The target is a LamG domain-containing protein from Micrococcales.

Target sequence: MKLGGSDYVVVPDSPSVGVSGPMTVAAWIRPSSVATQYVVKKAAQGSVDGYEVGLSSGGKVFVRLNQASSGNTFRVDSTSSYPVDGTTWMHVAGVFDGSRVRLFINGVEQGSVAGPGAVGSNALDLFLGAGESGYRPLVGGLDEVGVYSGALTAQQIADLAT

Starting binder sequence: MRRRRRRRRRLSPQFNELRDRFDFALAITLANGNRLLLGIREEGDKRTAYAWEVTPDGTATLLSRSTPADDPETALKELTNYRLVR

Computed backbone of the complex, before any changes:
Amino acid sequence: MKLGGSDYVVVPDSPSVGVSGPMTVAAWIRPSSVATQYVVKKAAQGSVDGYEVGLSSGGKVFVRLNQASSGNTFRVDSTSSYPVDGTTWMHVAGVFDGSRVRLFINGVEQGSVAGPGAVGSNALDLFLGAGESGYRPLVGGLDEVGVYSGALTAQQIADLAT
Amino acid sequence: MRRRRRRRRRLSPQFNELRDRFDFALAITLANGNRLLLGIREEGDKRTAYAWEVTPDGTATLLSRSTPADDPETALKELTNYRLVR
């Protein structure tokens, strides 16, 4: 699905997206520009803890947990840069296993940090291709989004990335 | 160009058949194992958006449908104003 910079998907809050324990968030993306952009977010900048996968203005993919309370403490940025050629698809996944937060690109681990005790619970809707209420929208393609209640293994992430 | 045939083998035949009816589609896997299919059908210069929920056993339920719009953004925005997950 191609997103034009003001397009996004809202999935209503429910137990199906409100995961606070071990979890995985994954998507296929085809970015078209370099800017701060959100792929998947269930949180609010500076006010509500939760989970997010995004693109930085420095050209990196990131996963972050609990930004409101903890800033960048539970954040992993990629070592690889995301393309903006408008044609290259890439798979991104953030995994929290109860202890560590990890980031994968195309099934390859990019890094890890110590995670929180839990992902912040909240009553916000889940946003795809943007943050809360269209904040920092993704420009490009988005497909095969998954929210999982559990840490997928490296092999399961590799399988999703094929 | 990305090939999607391998990912289709991981999904139910009923989901794959439903997905193939749309010119553009987004598949969303939820933590409860259900999938949302957000599809766009182009008919002439109009776009209609659809939201389906599909259980792991392949039972599909239409959740919502947009009115025809001039562009996919307008169709999707009308669709996203409804709750897609129960």
């Amino acid at each position: 699905m191609k997103l034009g910079g003001s397009d996004y998907v809202v999935v209503p809050d429910s137990p199906s997206v409100g995961v606070s324990g071990p979890m995985t968030v994954a998507a296929w993306i085809r970015p078209s520009s370099v800017a701060t952009q959100y792929v998947v977010k269930k949180a609010a900048q500076g006010s509500v803890d939760g989970y997010e996968v995004g693109l930085s203005s420095g050209g990196k993919v990131f996963v972050r947990l609990n930004q409101a309370s903890s800033g960048n403490t539970f954040r992993v940025d990629s070592t690889s840069s995301y393309p903006v050629d408008g044609t290259t698809w890439m798979h991104v996944a953030g995994v929290f296993d109860g202890s560590r937060v990890r980031l994968f690109i195309n099934g390859v681990e990019q890094g890890s940090v110590a995670g929180p005790g839990a992902v912040g619970s909240n009553a916000l809707d889940l946003f795809l291709g943007a943050g809360e209420s269209g904040y920092r929208p993704l420009v490009g393609g988005l497909d095969e989004v998954g929210v999982y209640s559990g840490a997928l293994t490296a092999q399961q992430i590799a399988d999703l990335a094929t | 160009m990305r090939r999607r045939r391998r990912r289709r083998r991981r999904l139910s035949p009923q989901f794959n058949e439903l997905r193939d009816r749309f010119d553009f589609a987004l598949a969303i896997t939820l933590a409860n194992g259900n999938r949302l299919l957000l599809g766009i059908r182009e008919e002439g210069d109009k776009r209609t958006a659809y939201a389906w929920e599909v259980t792991p056993d392949g039972t599909a339920t239409l959740l919502s449908r947009s009115t025809p719009a001039d562009d996919p953004e307008t169709a999707l925005k009308e669709l996203t104003n409804y709750r897609l997950v129960r």

All structures and binding effects described here come from computation, not from measurement.

What happens when the starting binder, the first parent, receives R2->K and L30->I? Its loop residue R2 has no lasting target contact, while L30, in strand 1, rests against target S16.

Prediction: The variant is expected to be a weaker binder and is set aside. It cannot be placed on the target with confidence. Isoleucine branches closer to the backbone and may fit poorly here, but the two mutations are not separated.

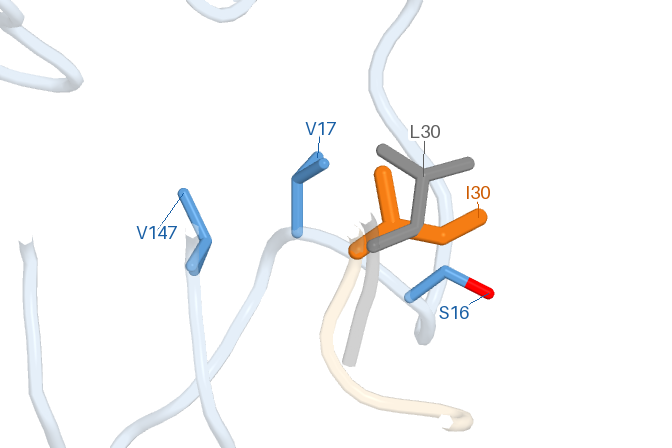
L30->I near target S16, V17 and V147, with the old side chain gray, the new one orange and target residues blue. Here and below, any dashes link polar atoms that lie close in one sampled model; some don't hold up in repeat predictions, and the text doesn't count them.

How do R7->M and R83->N affect binding? Binder R7, in helix 1, lies against target W28 and E144. R83, in strand 5, touches target P12 and forms a salt bridge with D125.

Prediction: The pair is predicted to be neutral, so the parent stays. M7 retains only E144, N83 makes a backbone hydrogen bond with target V10, and binder L84 reaches target D7. These gains may offset the lost salt bridge.

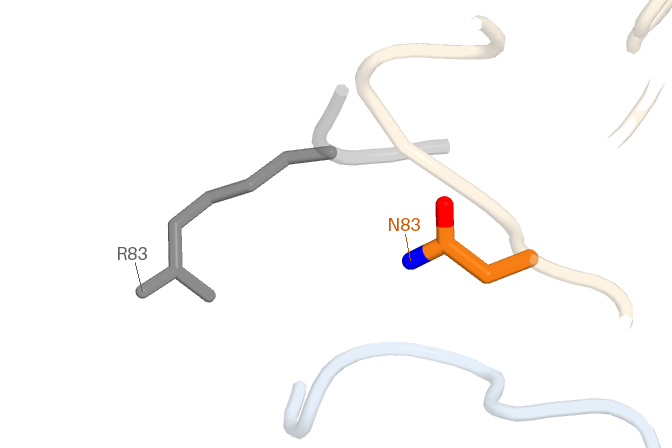
R83->N, with the old binder overlaid on the new pose and no target residue near enough to draw.

What follows from A25->L and A27->I in strand 1? Binder A25 grazes target M1 and D143, while the backbone of A27 hydrogen-bonds to target D143, E144 and V145.

Prediction: Predicted affinity is about the same, and neither mutation is kept. L25 still only grazes the target, I27 keeps just the V145 bond, and binder R19 loses its salt bridge with target E144. The contacts do not explain why these losses are tolerated.

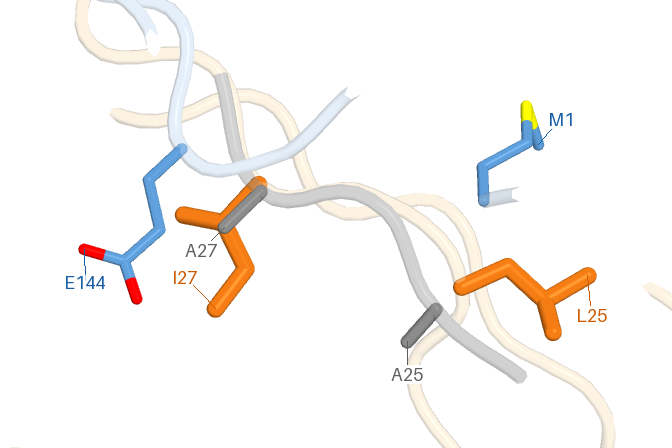
A27->I and A25->L beside target M1 and E144.

What is the effect of R2->Q with L76->F? Binder R2 makes no regular contact, and L76, in helix 3, sits against target M1.

Prediction: This combination is predicted to be neutral and is not adopted. Q2 remains unengaged and F76 still meets target M1, while binder L38 loses target V9. The flexible methionine can apparently accommodate either hydrophobic neighbor in this parent.

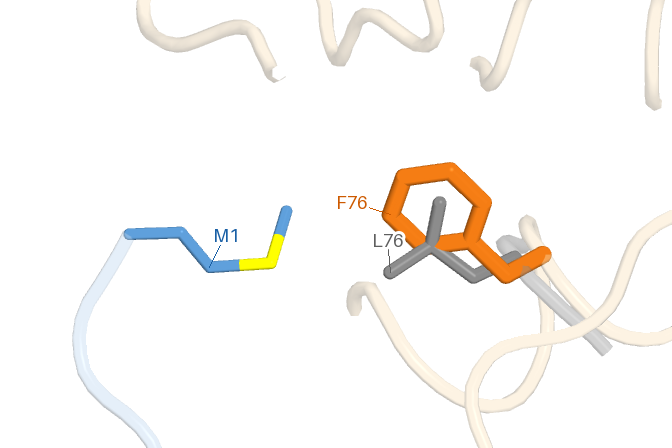
L76->F next to target M1, with the old binder overlaid on the new pose.

How does the binder respond to R7->P and T80->S? Its R7 contacts target W28 and E144, and its loop residue T80 brushes target Y8, V9 and V10.

Prediction: There is little change in predicted affinity, and the parent stands. P7 has no persistent contact, while S80 forms a backbone hydrogen bond with target V10. Since both methionine and proline are tolerated, R7 seems dispensable.

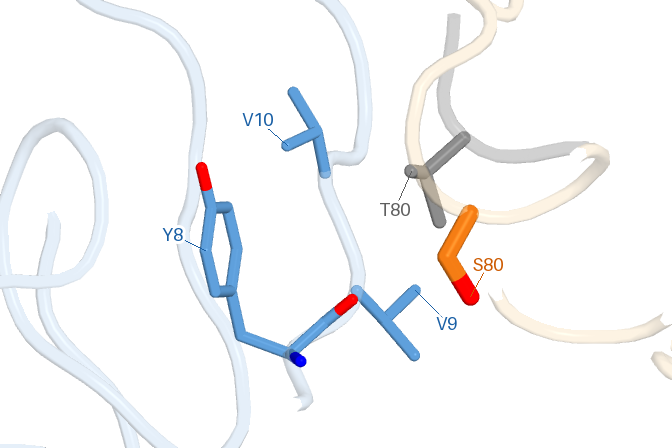
T80->S alongside target Y8, V9 and V10.

What do I28->V and L84->S do? Binder I28, in strand 1, nestles against target L128 and V145. L84, in strand 5, only skims target V9, V10 and P12.

Prediction: Predicted affinity increases greatly, and this variant becomes the parent. V28 keeps both hydrophobic partners, and S84 hydrogen-bonds to target D7. Binder N81 gains hydrogen bonds to the target V10 backbone and L26 reaches V9, although N32 loses its hydrogen bond to S16. The smaller side chains may let the binder settle against target residues 7 to 10, but neither mutation can be credited alone.

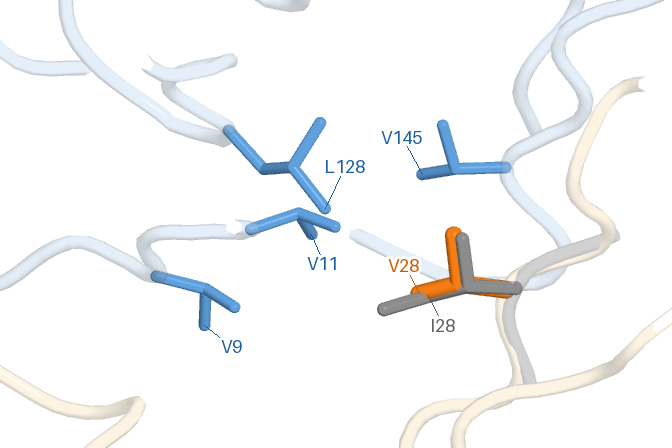
I28->V among target V9, V11, L128 and V145.

How does the new parent fare with L30->W and L36->K? Binder L30 leans on target V11 and S16, and L36, in strand 2, lightly touches target V9 and V11.

Prediction: The variant is expected to be a much weaker binder and is discarded. No reliable bound arrangement emerges. Tryptophan may crowd the site, and lysine would bring a charge to a hydrophobic surface, so either could be responsible.

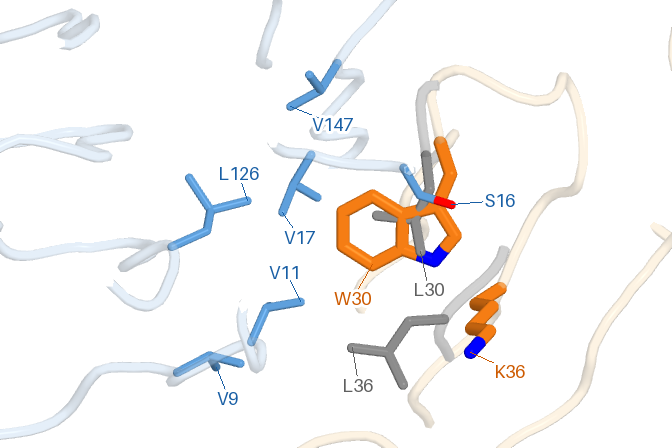
L30->W and L36->K near target V9, V11, S16, V17, L126 and V147.

What results from V28->W and S84->N? Binder V28 contacts target L128 and V145, while S84 hydrogen-bonds to target D7.

Prediction: These mutations are predicted to be strongly deleterious and are dropped. The binder's position on the target becomes uncertain. A site that accepts isoleucine and valine plausibly lacks room for tryptophan, though asparagine may also disturb the bond to D7.

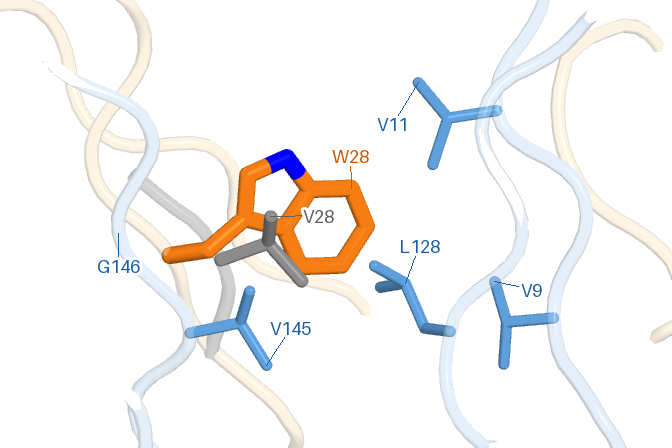
V28->W amid target V9, V11, L128, V145 and G146.

What about A31->R with R83->E? Binder loop residue A31 makes backbone hydrogen bonds with target S16 and V147 and also touches Y148 and S149. In this parent, R83 pairs with the target Y8 backbone and lies against Y8 and V10.

Prediction: Predicted affinity decreases, so the parent is retained. R31 keeps its backbone bonds and adds hydrogen bonds to target G18 and S149, but E83 disengages. The binder shifts, separating its V28 from target L128 and breaking the backbone pairing of N81 with V10. The new polar contacts probably cannot repay those losses.

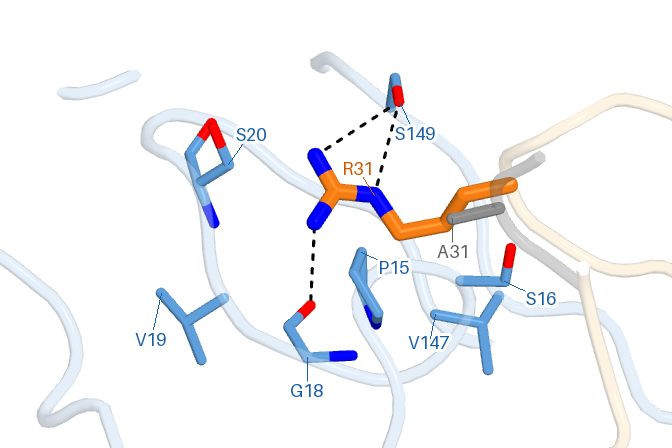
A31->R near target S16, G18, S20, V147 and S149.

How do R7->W and V28->F change things? Binder R7 now only brushes target T162, and V28 sits against target L128 and V145.

Prediction: A large decrease in predicted affinity rules this variant out. W7 touches target E144 and F28 keeps both partners, yet binder L26 loses target V9 and N81 loses its backbone pairing with V10. Given the earlier tolerance at position 7, the likelier cause is an aromatic ring at 28 wedging the surfaces apart.

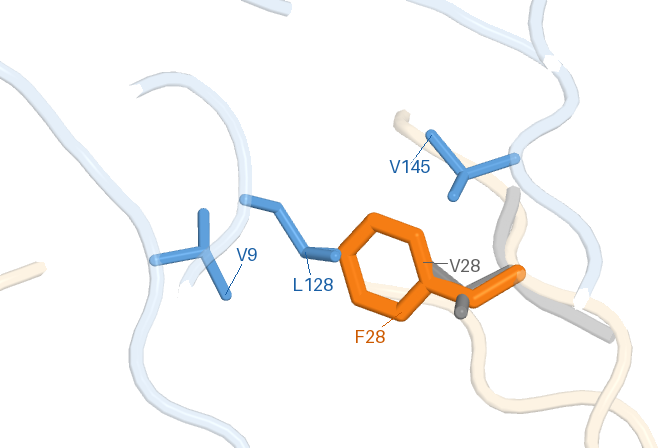
V28->F against target V9, L128 and V145.

What happens with T29->V and L76->F? Binder T29, in strand 1, pairs with the backbone of target V145 and V147 and touches Y148. L76 contacts target M1.

Prediction: The variant is expected to be a far weaker binder and is not kept. V29 preserves these contacts and adds target G146, and F76 still meets M1. Binder A31 loses target Y148, and V85 loses G134. L76->F was tolerated in an earlier parent, which casts suspicion on removing the threonine hydroxyl, but the contacts do not explain so large a drop.

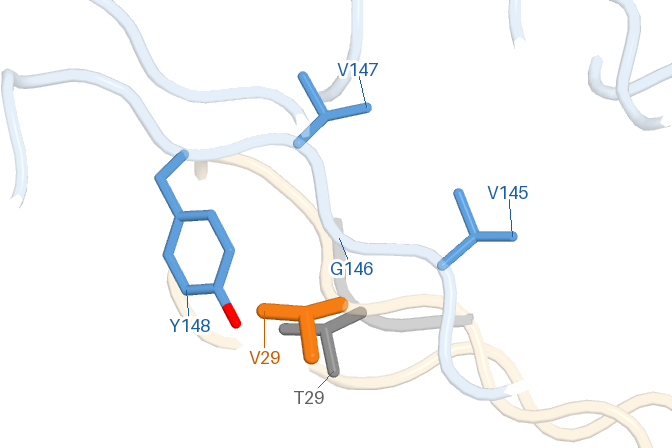
T29->V beside target V145, G146, V147 and Y148.

What is the outcome of K77->R and N81->M? Binder K77, in helix 3, makes only glancing contact with target D7, and loop residue N81 hydrogen-bonds to the backbone of target V10.

Prediction: The pair is predicted to be beneficial and is carried forward in a new parent. R77 forms a salt bridge with target D7. M81 preserves the backbone pairing with V10 and covers V9 and V11, while binder L36 also settles onto V11. Better charge pairing and burial of the valines could both contribute.

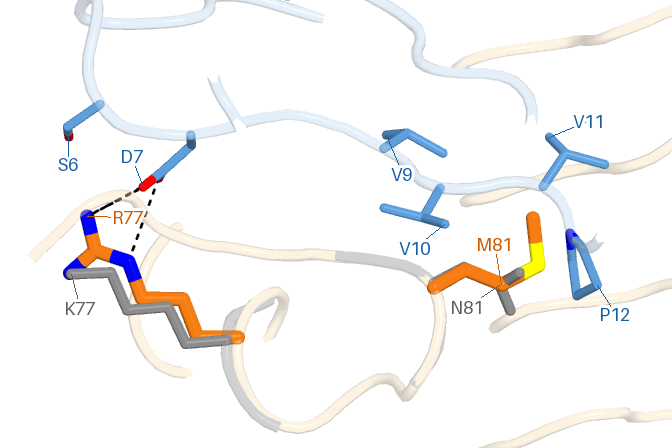
N81->M and K77->R along target D7, V9, V10 and V11.

How does this parent respond to R4->Y and A25->N? Binder R4, in helix 1, grazes target T162, and A25 has slight contact with target M1 and D143.

Prediction: Predicted affinity is essentially unchanged, and the parent remains. Y4 lies against target W28 and W89, and N25 pairs with the target M1 backbone, while binder R10 loses target D159. Aromatic contact at this outlying patch seems to offer little net gain.

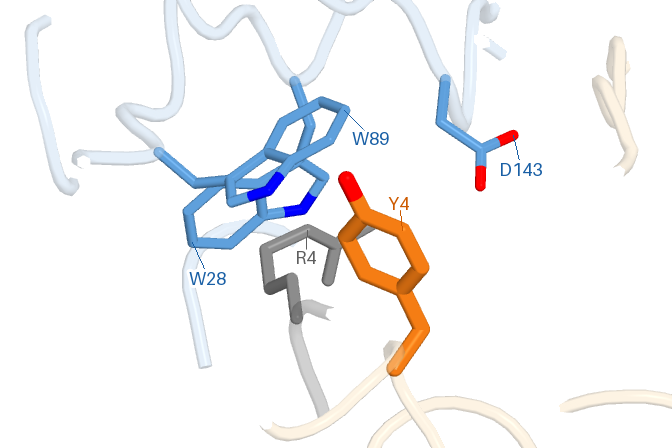
R4->Y near target W28, W89 and D143, with the old binder overlaid on the new pose.

What do M81->Y and V85->I bring? Binder M81 covers target V9 and V11 and pairs with the V10 backbone. Loop residue V85 pairs with the target S6 backbone and touches S6, Y8 and G134.

Prediction: The mutations are predicted to be deleterious and are left behind. I85 adds target P137, but Y81, though still paired with V10, trades both valines for P12. Binder R19 also loses its salt bridge with target D143. The rigid ring probably covers the valines less well than flexible methionine does.

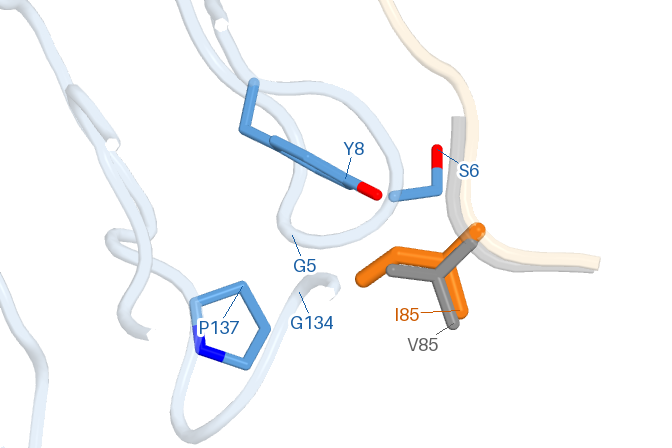
V85->I near target G5, S6, Y8, G134 and P137.

What is the effect of M1->A and R6->H? The binder's own M1 just brushes target R30, and its R6, in helix 1, forms a salt bridge with target E144.

Prediction: The changes are predicted to be neutral and are not retained. A1 makes no lasting contact, and H6 touches target T162 instead of E144. The salt bridge may be worth little because water competes for exposed charges.

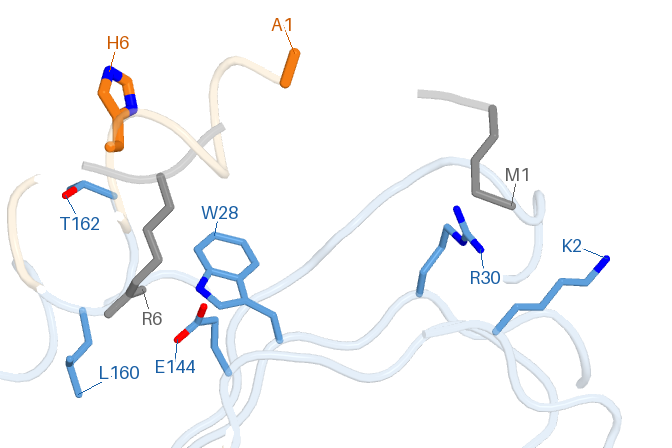
R6->H and M1->A near target R30, E144 and T162.

How do L26->A and R77->L fare? Binder L26, in strand 1, fits against target M1, L142 and D143, while R77 forms a salt bridge with target D7.

Prediction: Predicted affinity decreases sharply, and the parent is kept. A26 touches only target M1, and binder A27 loses its hydrogen bonds to D143 and E144. L77 disengages, and binder E73 now lies near the like charge of target D7. Both a hydrophobic gap and charge repulsion are plausible causes.

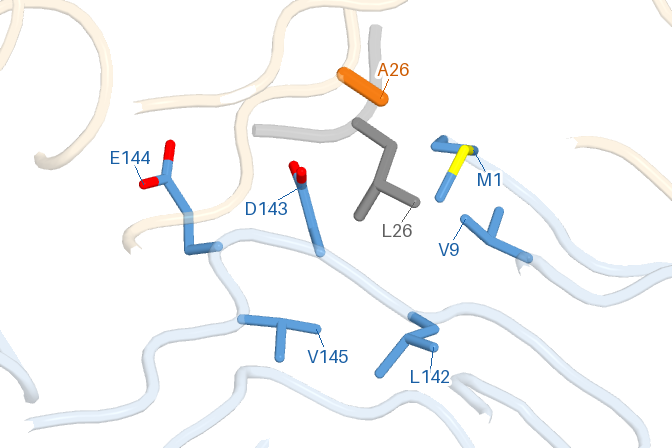
L26->A near target M1, V9, L142, D143, E144 and V145.

What follows from F24->D and N32->D? Binder F24, in strand 1, has no consistent target contact, and loop residue N32 rests on target S16.

Prediction: The variant is expected to be a stronger binder and replaces the parent. D24 touches target M1 and hydrogen-bonds to its backbone, while D32 hydrogen-bonds to S16. Binder A25 also pairs with the target M1 backbone, and L30 contacts V11. The two carboxylates, good hydrogen-bond acceptors, may secure both ends of strand 1, although their contributions are not separated.

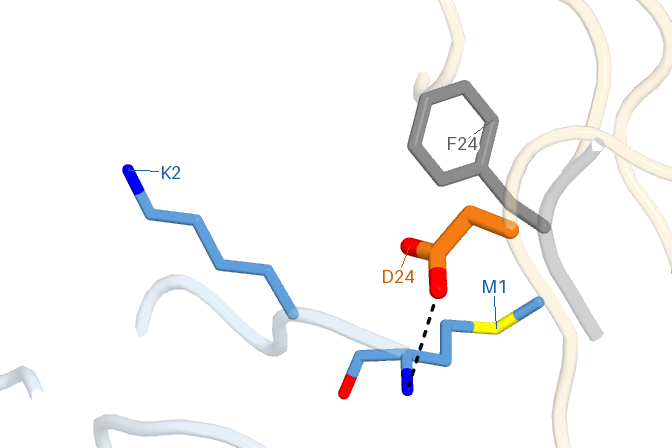
F24->D beside target M1 and K2.

The best design overall carries F24->D, I28->V, N32->D, K77->R, N81->M and L84->S. It has a confidently modelled interface and is expected to be a much stronger binder than the starting design.

Final binder sequence: MRRRRRRRRRLSPQFNELRDRFDDALAVTLADGNRLLLGIREEGDKRTAYAWEVTPDGTATLLSRSTPADDPETALRELTMYRSVR

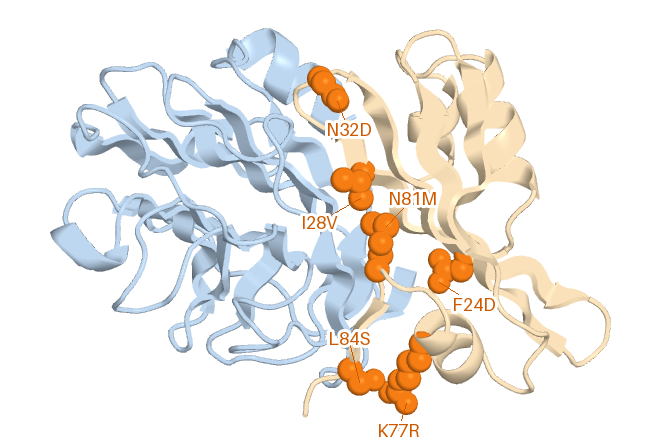
The final complex, with the target pale blue, the binder pale orange and side chains that differ from the start as orange spheres.

For this target, the predictions favor backbone pairing along two stretches. Binder residues 27 to 31 run along target E144 to V147, and binder 81, 83 and 85 pair with target V10, Y8 and S6. Between them, aliphatic side chains cover a hydrophobic surface: leucine at binder 26 against target M1 and L142, compact valine at 28 against L128 and V145, leucines at 30, 36 and 38 over V9 and V11, and methionine at 81 against V9.

Around this core, the predictions favor aspartates at binder 24 and 32 for target M1 and S16, arginine at 77 for target D7, serine at 84, and the original T29 and A31. The binder's N-terminal positions appear tolerant. Changes to avoid include aromatic rings at 28, 30 or 81, shrinking L26, lysine at 36, glutamate at 83 and loss of the positive charge facing target D7. Because mutations come in pairs, each of these single-position preferences remains an inference.